Reshaping a minibinder for hydrogenase 2 maturation peptidase

The target is hydrogenase 2 maturation peptidase from Pseudomonadota.

Target sequence: MTGIPDRNPAPRILVLGLGNILLSDEGVGARLAARLARDFSFDGNVEVIDGGTSGMELLEPIAECDVLIVVDAVKTGKAPGTLVRLTGNAVPAFFMNKVSPHQVALSDVLASLRLTGEYPGEVIIHGIEPESLATGLELTHTVGARRDELLANVLEDLERLGHRPRRFTPHSSAA

Starting binder sequence: MTKQEYAEEVRRRFKAARKANRGKPPSEYSPEYVDLFNQLPDIMYTQRREKKLKELGLSPEDQ

This is the structural model for those sequences.
């Protein structure tokens, strides 16, 4: 009989929203991360980062997590507004099609962490096909109409991973 | 120095540079840190090639 204490602490999860909010649908990931951070609380093993178009500075937060959940506009050859969930071998396959500078930067960060032995145990990309990447401060109607479902898909993965998000009381919220 | 030994040296230097630059904003990263980061994809390819040659019973190109 082993009396060894639990050696498997709860996984540390990073939810990382990416993209440039000045380029229409490219900002969807960053906007979703901001919405998650504004409207929900999580236990101490979940961190939500609005990563925008960050590059190398993502090395440290990603190295510190066991599960990485990325939210981003992604082109996988499907119609605009299509939601996709990429895991396992689909993740490196996606990065072969690099659609933006921040996606190139993320793939380089992940490659670096694979070399240093700090690659997360699980990487999930929650993507949405963009309709427009033109200069603009708003999501298209097509992508904007799917925001709640994209959020729900991210929350579903958090629940699968043992984290039950709590919605903030809206009393102090203005926007 | 073998390609594997070179790759391990770059890996070690990258880890040290990353520690030295921890907490800095990107505008303050040392040029060495940035340069090492940009070399890592090539190093990773070299290690995969050597592993594949070993699995096939072939020697690395050089000692």
């Amino acid at each position: 009989m082993t009396g060894i204490p639990d050696r498997n602490p709860a996984p540390r999860i990073l939810v990382l929203g990416l993209g440039n909010i000045l380029l229409s649908d490219e900002g969807v990931g960053a906007r979703l991360a901001a919405r998650l951070a504004r409207d929900f609380s999580f236990d101490g093993n979940v961190e939500v980062i609005d990563g925008g178009t960050s590059g190398m500075e993502l090395l440290e937060p990603i190295a510190e997590c066991d599960v990485l959940i990325v939210v981003d506009a992604v082109k996988t050859g499907k119609a605009p507004g299509t939601l996709v969930r990429l895991t396992g071998n689909a993740v490196p396959a996606f990065f072969m099609n690099k659609v933006s500078p921040h996606q190139v930067a993320l793939s380089d960060v992940l490659a670096s962490l694979r070399l240093t032995g700090e690659y997360p145990g699980e990487v999930i990309i929650h993507g949405i096909e963009p309709e427009s990447l033109a200069t603009g401060l708003e999501l298209t109607h097509t992508v904007g109409a799917r925001r709640d479902e994209l959020l729900a898909n991210v929350l579903e993965d958090l629940e699968r991973l043992g984290h039950r998000p709590r919605r903030f009381t809206p009393h102090s919220s203005a926007a | 120095m073998t390609k594997q030994e070179y790759a391990e040296e770059v890996r070690r230097r990258f880890k040290a540079a990353r520690k030295a630059n921890r907490g800095k904003p990107p505008s303050e990263y040392s040029p060495e840190y940035v340069d090492l980061f940009n070399q890592l994809p090539d190093i990773m390819y070299t290690q995969r090639r050597e592993k594949k040659l070993k699995e096939l019973g072939l020697s690395p190109e050089d000692q």

All structures and binding effects here come from computation rather than measurement.

Trial 1. What happens with F14→T and K15→S in the binder's first helix, plus F37→Y in its second? The starting design has no reliable placement on the target, so the original contacts are unknown.

Prediction: Predicted affinity is lower. The variant cannot be placed either, so no contacts explain the drop. The starting sequence remains the working design.

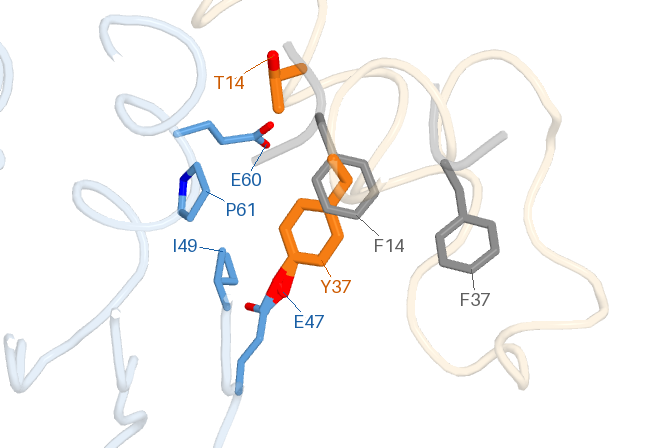
Binder substitutions F37→Y and F14→T near target E47, I49, E60 and P61, with old side chains gray, new ones orange and target residues blue. Here and below, any dashes link polar atoms that lie close in one sampled model; a bond that most other predictions lack is treated as absent in the text.

Trial 2. What does Y29→L do in the loop between those helices, where the tyrosine has no assignable partner?

Prediction: The variant has higher predicted affinity and becomes the working design. It now takes a definite position, with L29 grazing target M56. So faint a contact hardly explains the gain; an effect on the loop's shape is one possibility.

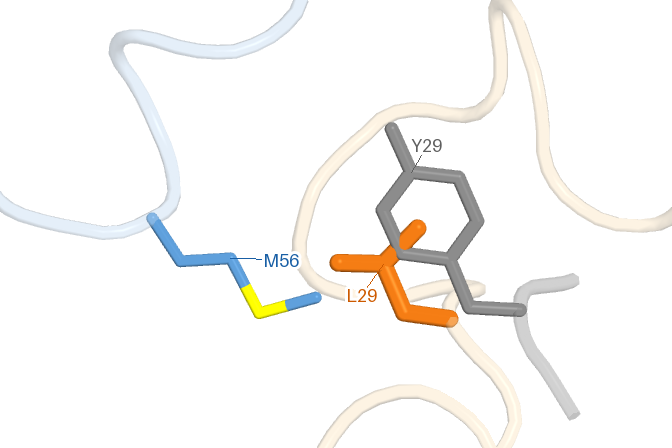
Binder substitution Y29→L beside target M56.

Trial 3. How does the binder fare with P26→R and Y33→W? Its loop residue P26 brushes target E57, while Y33, in the second helix, rests against target M56.

Prediction: Together they lower predicted affinity. Both new residues lie against target M56, and W33 also reaches target L59. Elsewhere, binder L40 trades target L115 for A111, and binder F14 picks up L115. The bulkier pair may shift how the helices sit.

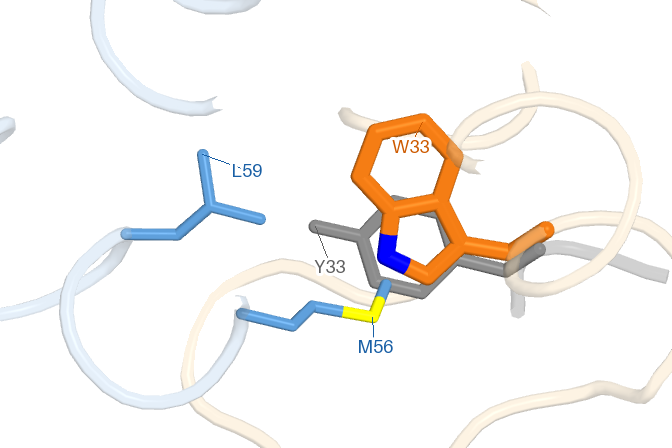
Binder substitution Y33→W with target M56 and L59.

Trial 4. Binder R11, in the first helix, lies against target L115. What comes of R11→V?

Prediction: Predicted affinity comes out lower. Valine only skims L115, and nearby contacts rearrange, with binder R22 switching its salt bridge from target E118 to E60. Arginine's long hydrocarbon stem can cover a leucine, and a short, branched valine probably lacks the reach.

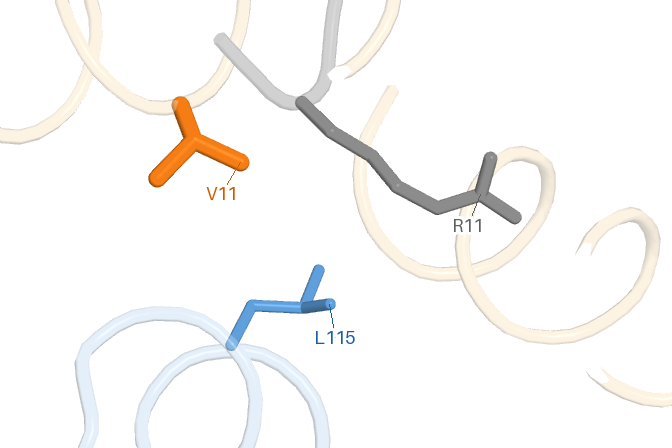
Binder substitution R11→V beside target L115.

Trial 5. What about Y33→L with G57→E? Binder Y33 contacts target M56, while binder G57 sits in a loop with no lasting target contact.

Prediction: Predicted affinity is about the same, and the working design stays. L33 still meets M56 and the new glutamate finds no partner, though binder F37 loses touch with target L59. Leucine seems able to supply much of the nonpolar surface that the ring offers.

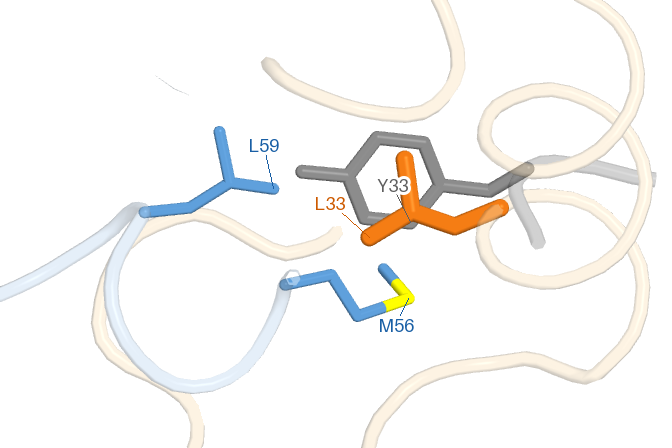
Binder substitution Y33→L with target M56 and L59.

Trial 6. The backbone of binder loop residue G23 hydrogen-bonds to target E60. What is the effect of G23→N?

Prediction: Predicted affinity is far lower, and the binder no longer has a dependable position. Asparagine may favor a different local backbone shape and disturb that hydrogen bond, but there are no reliable contacts to check this against.

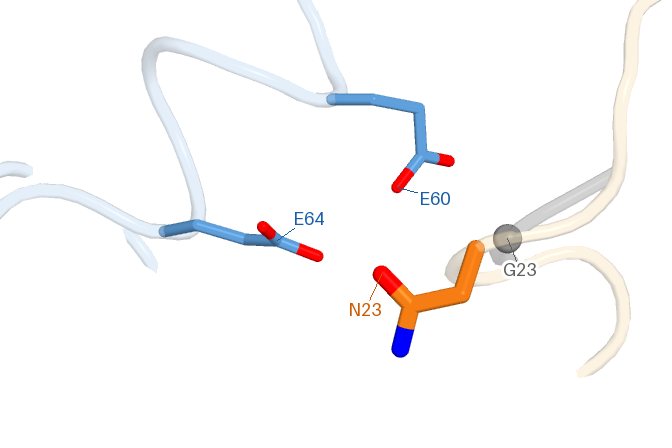
Binder substitution G23→N near target E60 and E64.

Trial 7. From the second helix, binder F37 nestles among target M56, L59, D108, V109 and S112. How does F37→L compare?

Prediction: Leucine gives much lower predicted affinity and leaves the binding arrangement uncertain. The phenyl ring spans two helical stretches of the target. Leucine is also hydrophobic, but probably too small and differently shaped to fill that space.

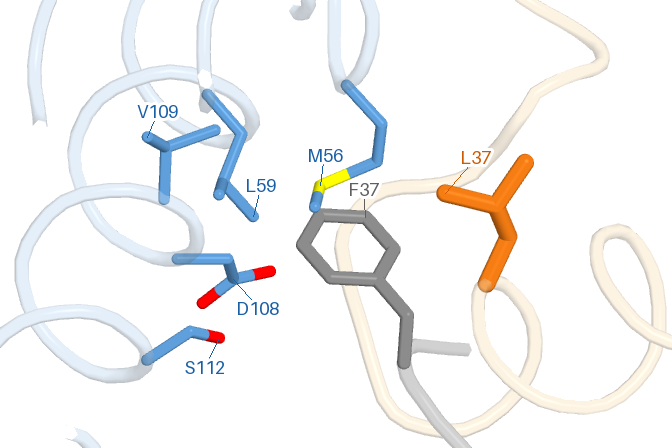
Binder substitution F37→L among target M56, L59, D108, V109 and S112.

Trial 8. Binder R22, in the loop, forms a salt bridge with target E118. What does R22→K change?

Prediction: Predicted affinity is lower. Lysine keeps the salt bridge, so the contacts alone do not explain the loss. Arginine's broad, flat tip offers more ways to hydrogen-bond, which may suit this acidic patch better.

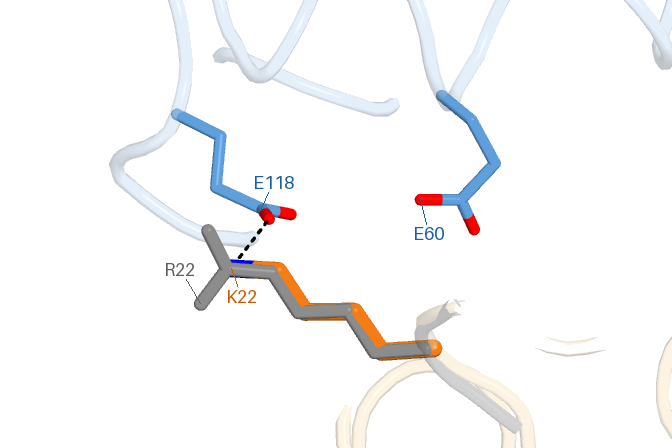
Binder substitution R22→K with target E60 and E118.

Trial 9. What follows from combining R11→F, F14→Y and R22→A? Binder R11 leans on target L115, F14 on target S112 and T116, and R22 pairs with target E118.

Prediction: The combination has far lower predicted affinity and no trustworthy placement. Alanine cannot form a salt bridge, while a rigid ring at 11 or an added hydroxyl at 14 could crowd the interface. Their separate shares are unknown.

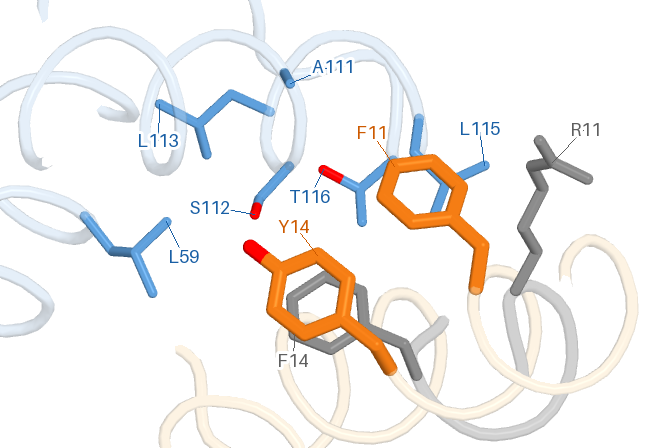
Binder substitutions F14→Y and R11→F near target residues including S112, L115 and T116.

Trial 10. How does F37→Q play out, where the binder's ring meets target M56, L59, D108, V109 and S112?

Prediction: With glutamine, predicted affinity is lower, and the binder's position is again unresolved. A flexible, polar amide is probably a poor replacement for a ring against methionine, leucine and valine.

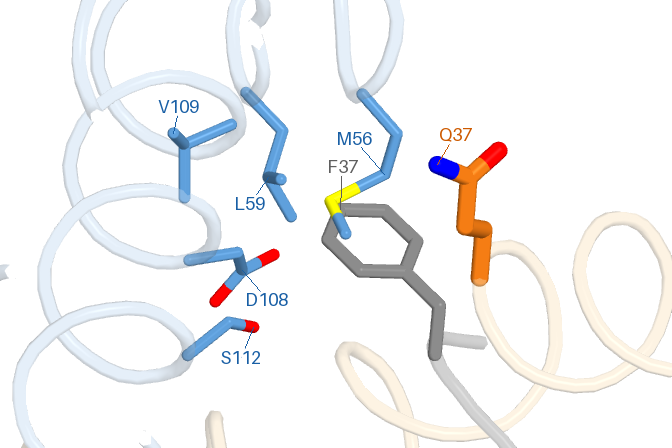
Binder substitution F37→Q among target M56, L59, D108, V109 and S112.

Trial 11. What do R11→K and G23→R do together? Binder R11 contacts target L115, and the G23 backbone hydrogen-bonds to target E60.

Prediction: Predicted affinity is higher, and both substitutions join L29 in the working design. K11 still covers L115, and R23 keeps the backbone bond, so that bond does not require glycine. Binder R22 and R23 both gain salt bridges to target E64, while binder L40 leaves target S112. The added charge pairing may help, but neither substitution can be credited alone.

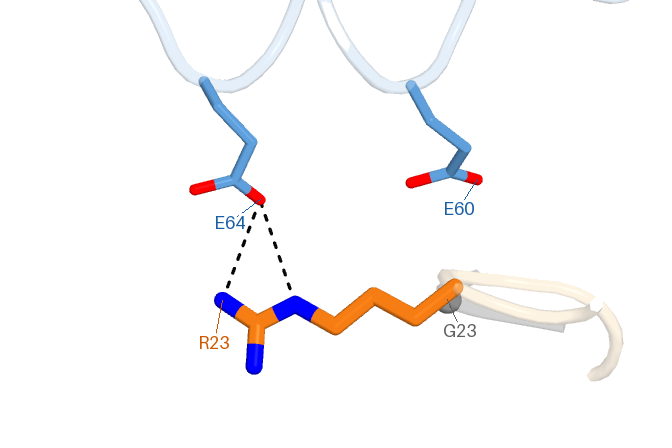
Binder substitution G23→R with target E60 and E64.

Trial 12. Binder M44, in the second helix, sits against target A111 and L115. Where does M44→Y lead?

Prediction: It leads to far lower predicted affinity. Tyrosine keeps both partners and adds target R114. The first helix's contacts also change: binder F14 moves from target S112 to L59, K15 moves from target L115 to T116, and R18 loses target T116. The ring may force a repositioning that this design accommodates poorly, though the contacts do not explain so large a loss.

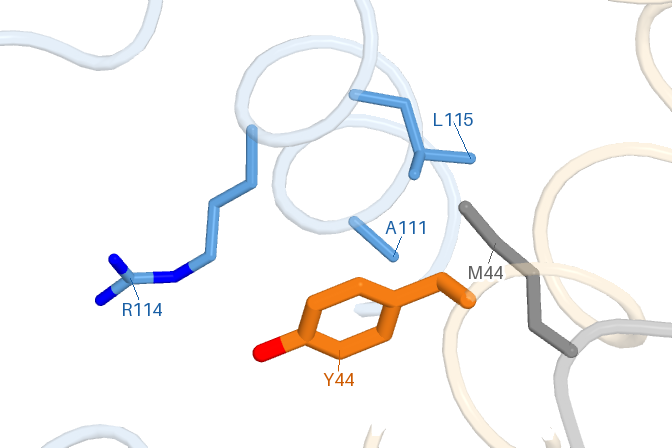
Binder substitution M44→Y with target A111, R114 and L115.

Trial 13. What is the result of R22→K with R48→Q? Binder R22 now bridges to target E64 and E118, while R48, in the second helix, has no consistent partner.

Prediction: The pair yields lower predicted affinity. K22 holds E118 but lets go of E64, and Q48 makes no steady contact. Given trial 8, the lysine is the likelier cause.

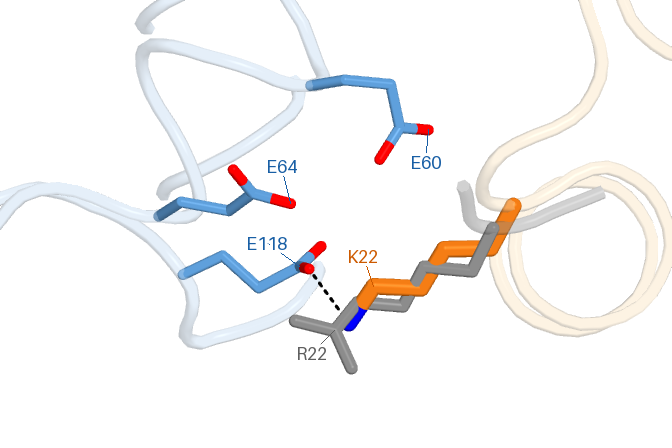
Binder substitution R22→K with target E60, E64 and E118.

Trial 14. How does the binder's loop respond to R22→I and L29→M? R22 pairs with target E64 and E118, and L29 just grazes target M56.

Prediction: Predicted affinity is much lower. M29 makes fuller contact with M56, but I22 loses both salt bridges and only brushes target E60. Removing a positive charge from this acidic patch plausibly outweighs any extra packing.

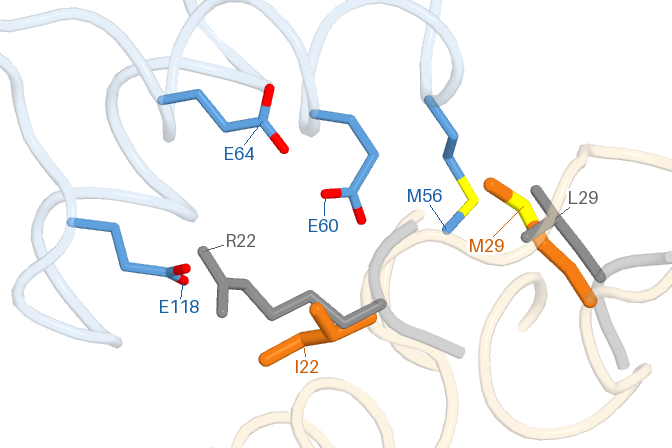
Binder substitutions R22→I and L29→M with target M56, E60, E64 and E118.

Trial 15. What happens with K11→M, R18→K and P41→Y? In the binder's first helix, K11 contacts target L115, and R18 forms salt bridges with target E60 and E118 while resting on T116. In the second, P41 touches target D108.

Prediction: This set leaves predicted affinity far lower, with no clear binding position. Lysine may fail to span the glutamates as arginine does, or tyrosine may be too large at 41. The trial cannot separate the three substitutions.

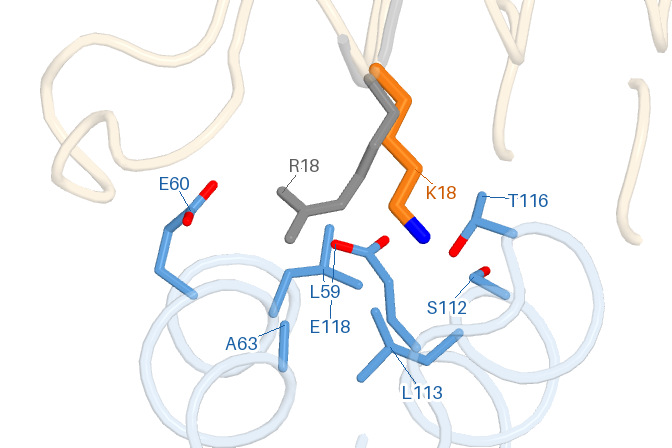
Binder substitution R18→K near target residues including E60, T116 and E118.

Trial 16. What about L29→Y, P41→V and M44→Y together? Binder L29 skims target M56, P41 meets target D108, and M44 lies against target A111 and L115.

Prediction: Predicted affinity is higher, and all three enter the working design. Y29 settles against M56, V41 keeps D108, and Y44 adds target R114. Binder F14, K15 and R18 rearrange as in trial 12, but K11 now also hydrogen-bonds to the backbone of target L115.

Y44 alone fares much worse, and L29→Y reverses trial 2, so context matters. Proline lacks the backbone NH that helices use for hydrogen bonding, and replacing it may let the second helix accommodate Y44. No variant tests V41 alone, however.

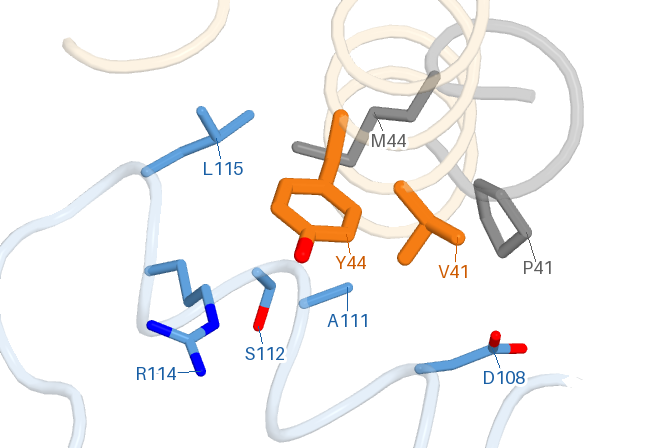
Binder substitutions M44→Y and P41→V with target D108, A111, S112, R114 and L115.

Trial 17. In this working design, binder R23 has no persistent target contact. What does R23→G do?

Prediction: Predicted affinity is essentially unchanged, and R23 stays. Glycine makes no steady contact either, suggesting that whatever arginine contributes in trial 11 matters little in this arrangement.

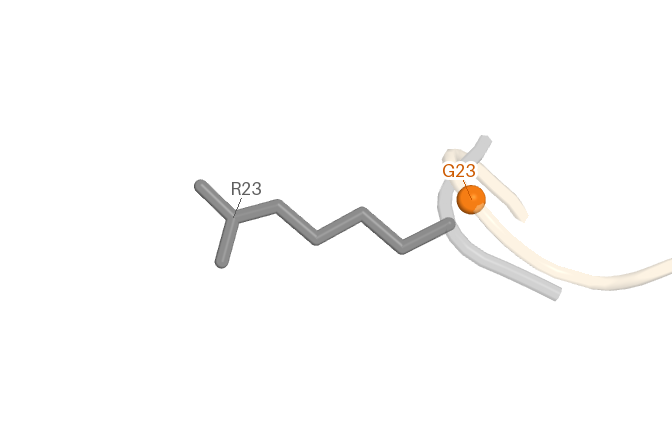
Binder substitution R23→G, with no target residue close enough to draw.

Trial 18. How do Y45→K and R48→I in the second helix compare? Binder Y45 rests on target A111, and R48 lightly touches target P92 and M96.

Prediction: Predicted affinity holds about level, so neither is kept. K45 only grazes target D108, and I48 has no regular partner. The original contacts at this edge of the interface probably contribute little.

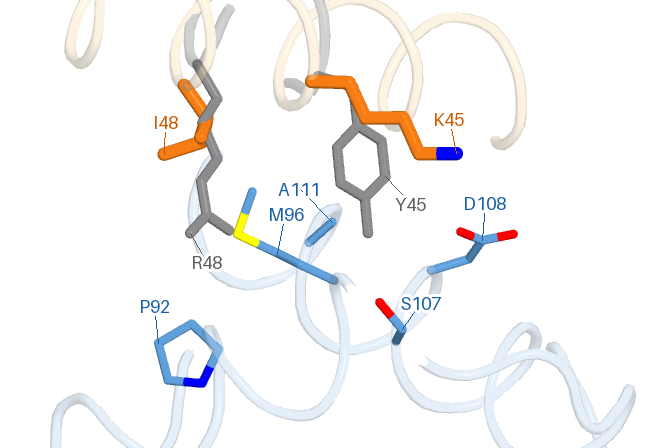
Binder substitutions Y45→K and R48→I with target P92, M96, S107, D108 and A111.

The best design overall is the one from trial 16, with far higher predicted affinity than the start and a confidently modelled interface. It differs from the start by R11→K, G23→R, P41→V and M44→Y, position 29 having returned to tyrosine.

Final binder sequence: MTKQEYAEEVKRRFKAARKANRRKPPSEYSPEYVDLFNQLVDIYYTQRREKKLKELGLSPEDQ

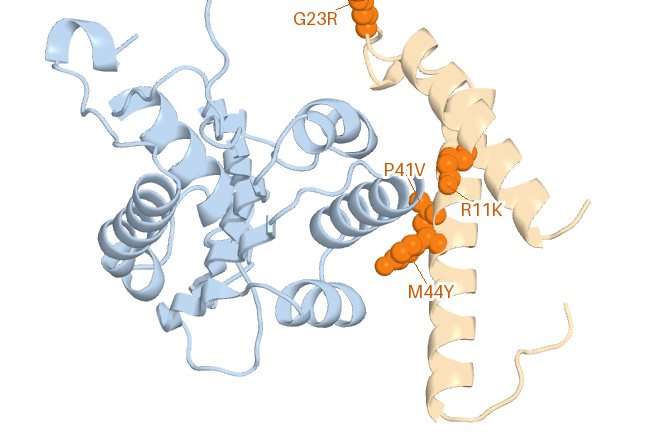
The whole final complex, with the target pale blue, the binder pale orange and side chains that differ from the start as orange spheres.

For this target, the predictions favor a nonpolar core laid across the helical surfaces around target M56 and L59 and from D108 to T116. Phenylalanine at binder position 37 spans both and is preferred to leucine or glutamine. Around it, binder F14 meets target L59 and T116, binder L40 and I43 cover target L115, and binder Y29 and Y33 cover target M56. Leucine also appears acceptable at 33. Position 11 favors a long lysine or arginine that reaches target L115, while tyrosine at 44 is favored only in the company of V41 and Y29.

Beside that core, the predictions favor arginines facing the target's acidic patch. In the final model, binder R18 bridges target E60 and E118, and R22 lies against E60. The evidence is firmest at 22, where even lysine lowers predicted affinity; 18 changes only alongside other positions. Binder positions 45, 48 and 57 look tolerant, and 23 accepts glycine or arginine. The predictions argue against asparagine at 23, valine at 11, tyrosine at 44 on its own, and giving up either F37 or R22.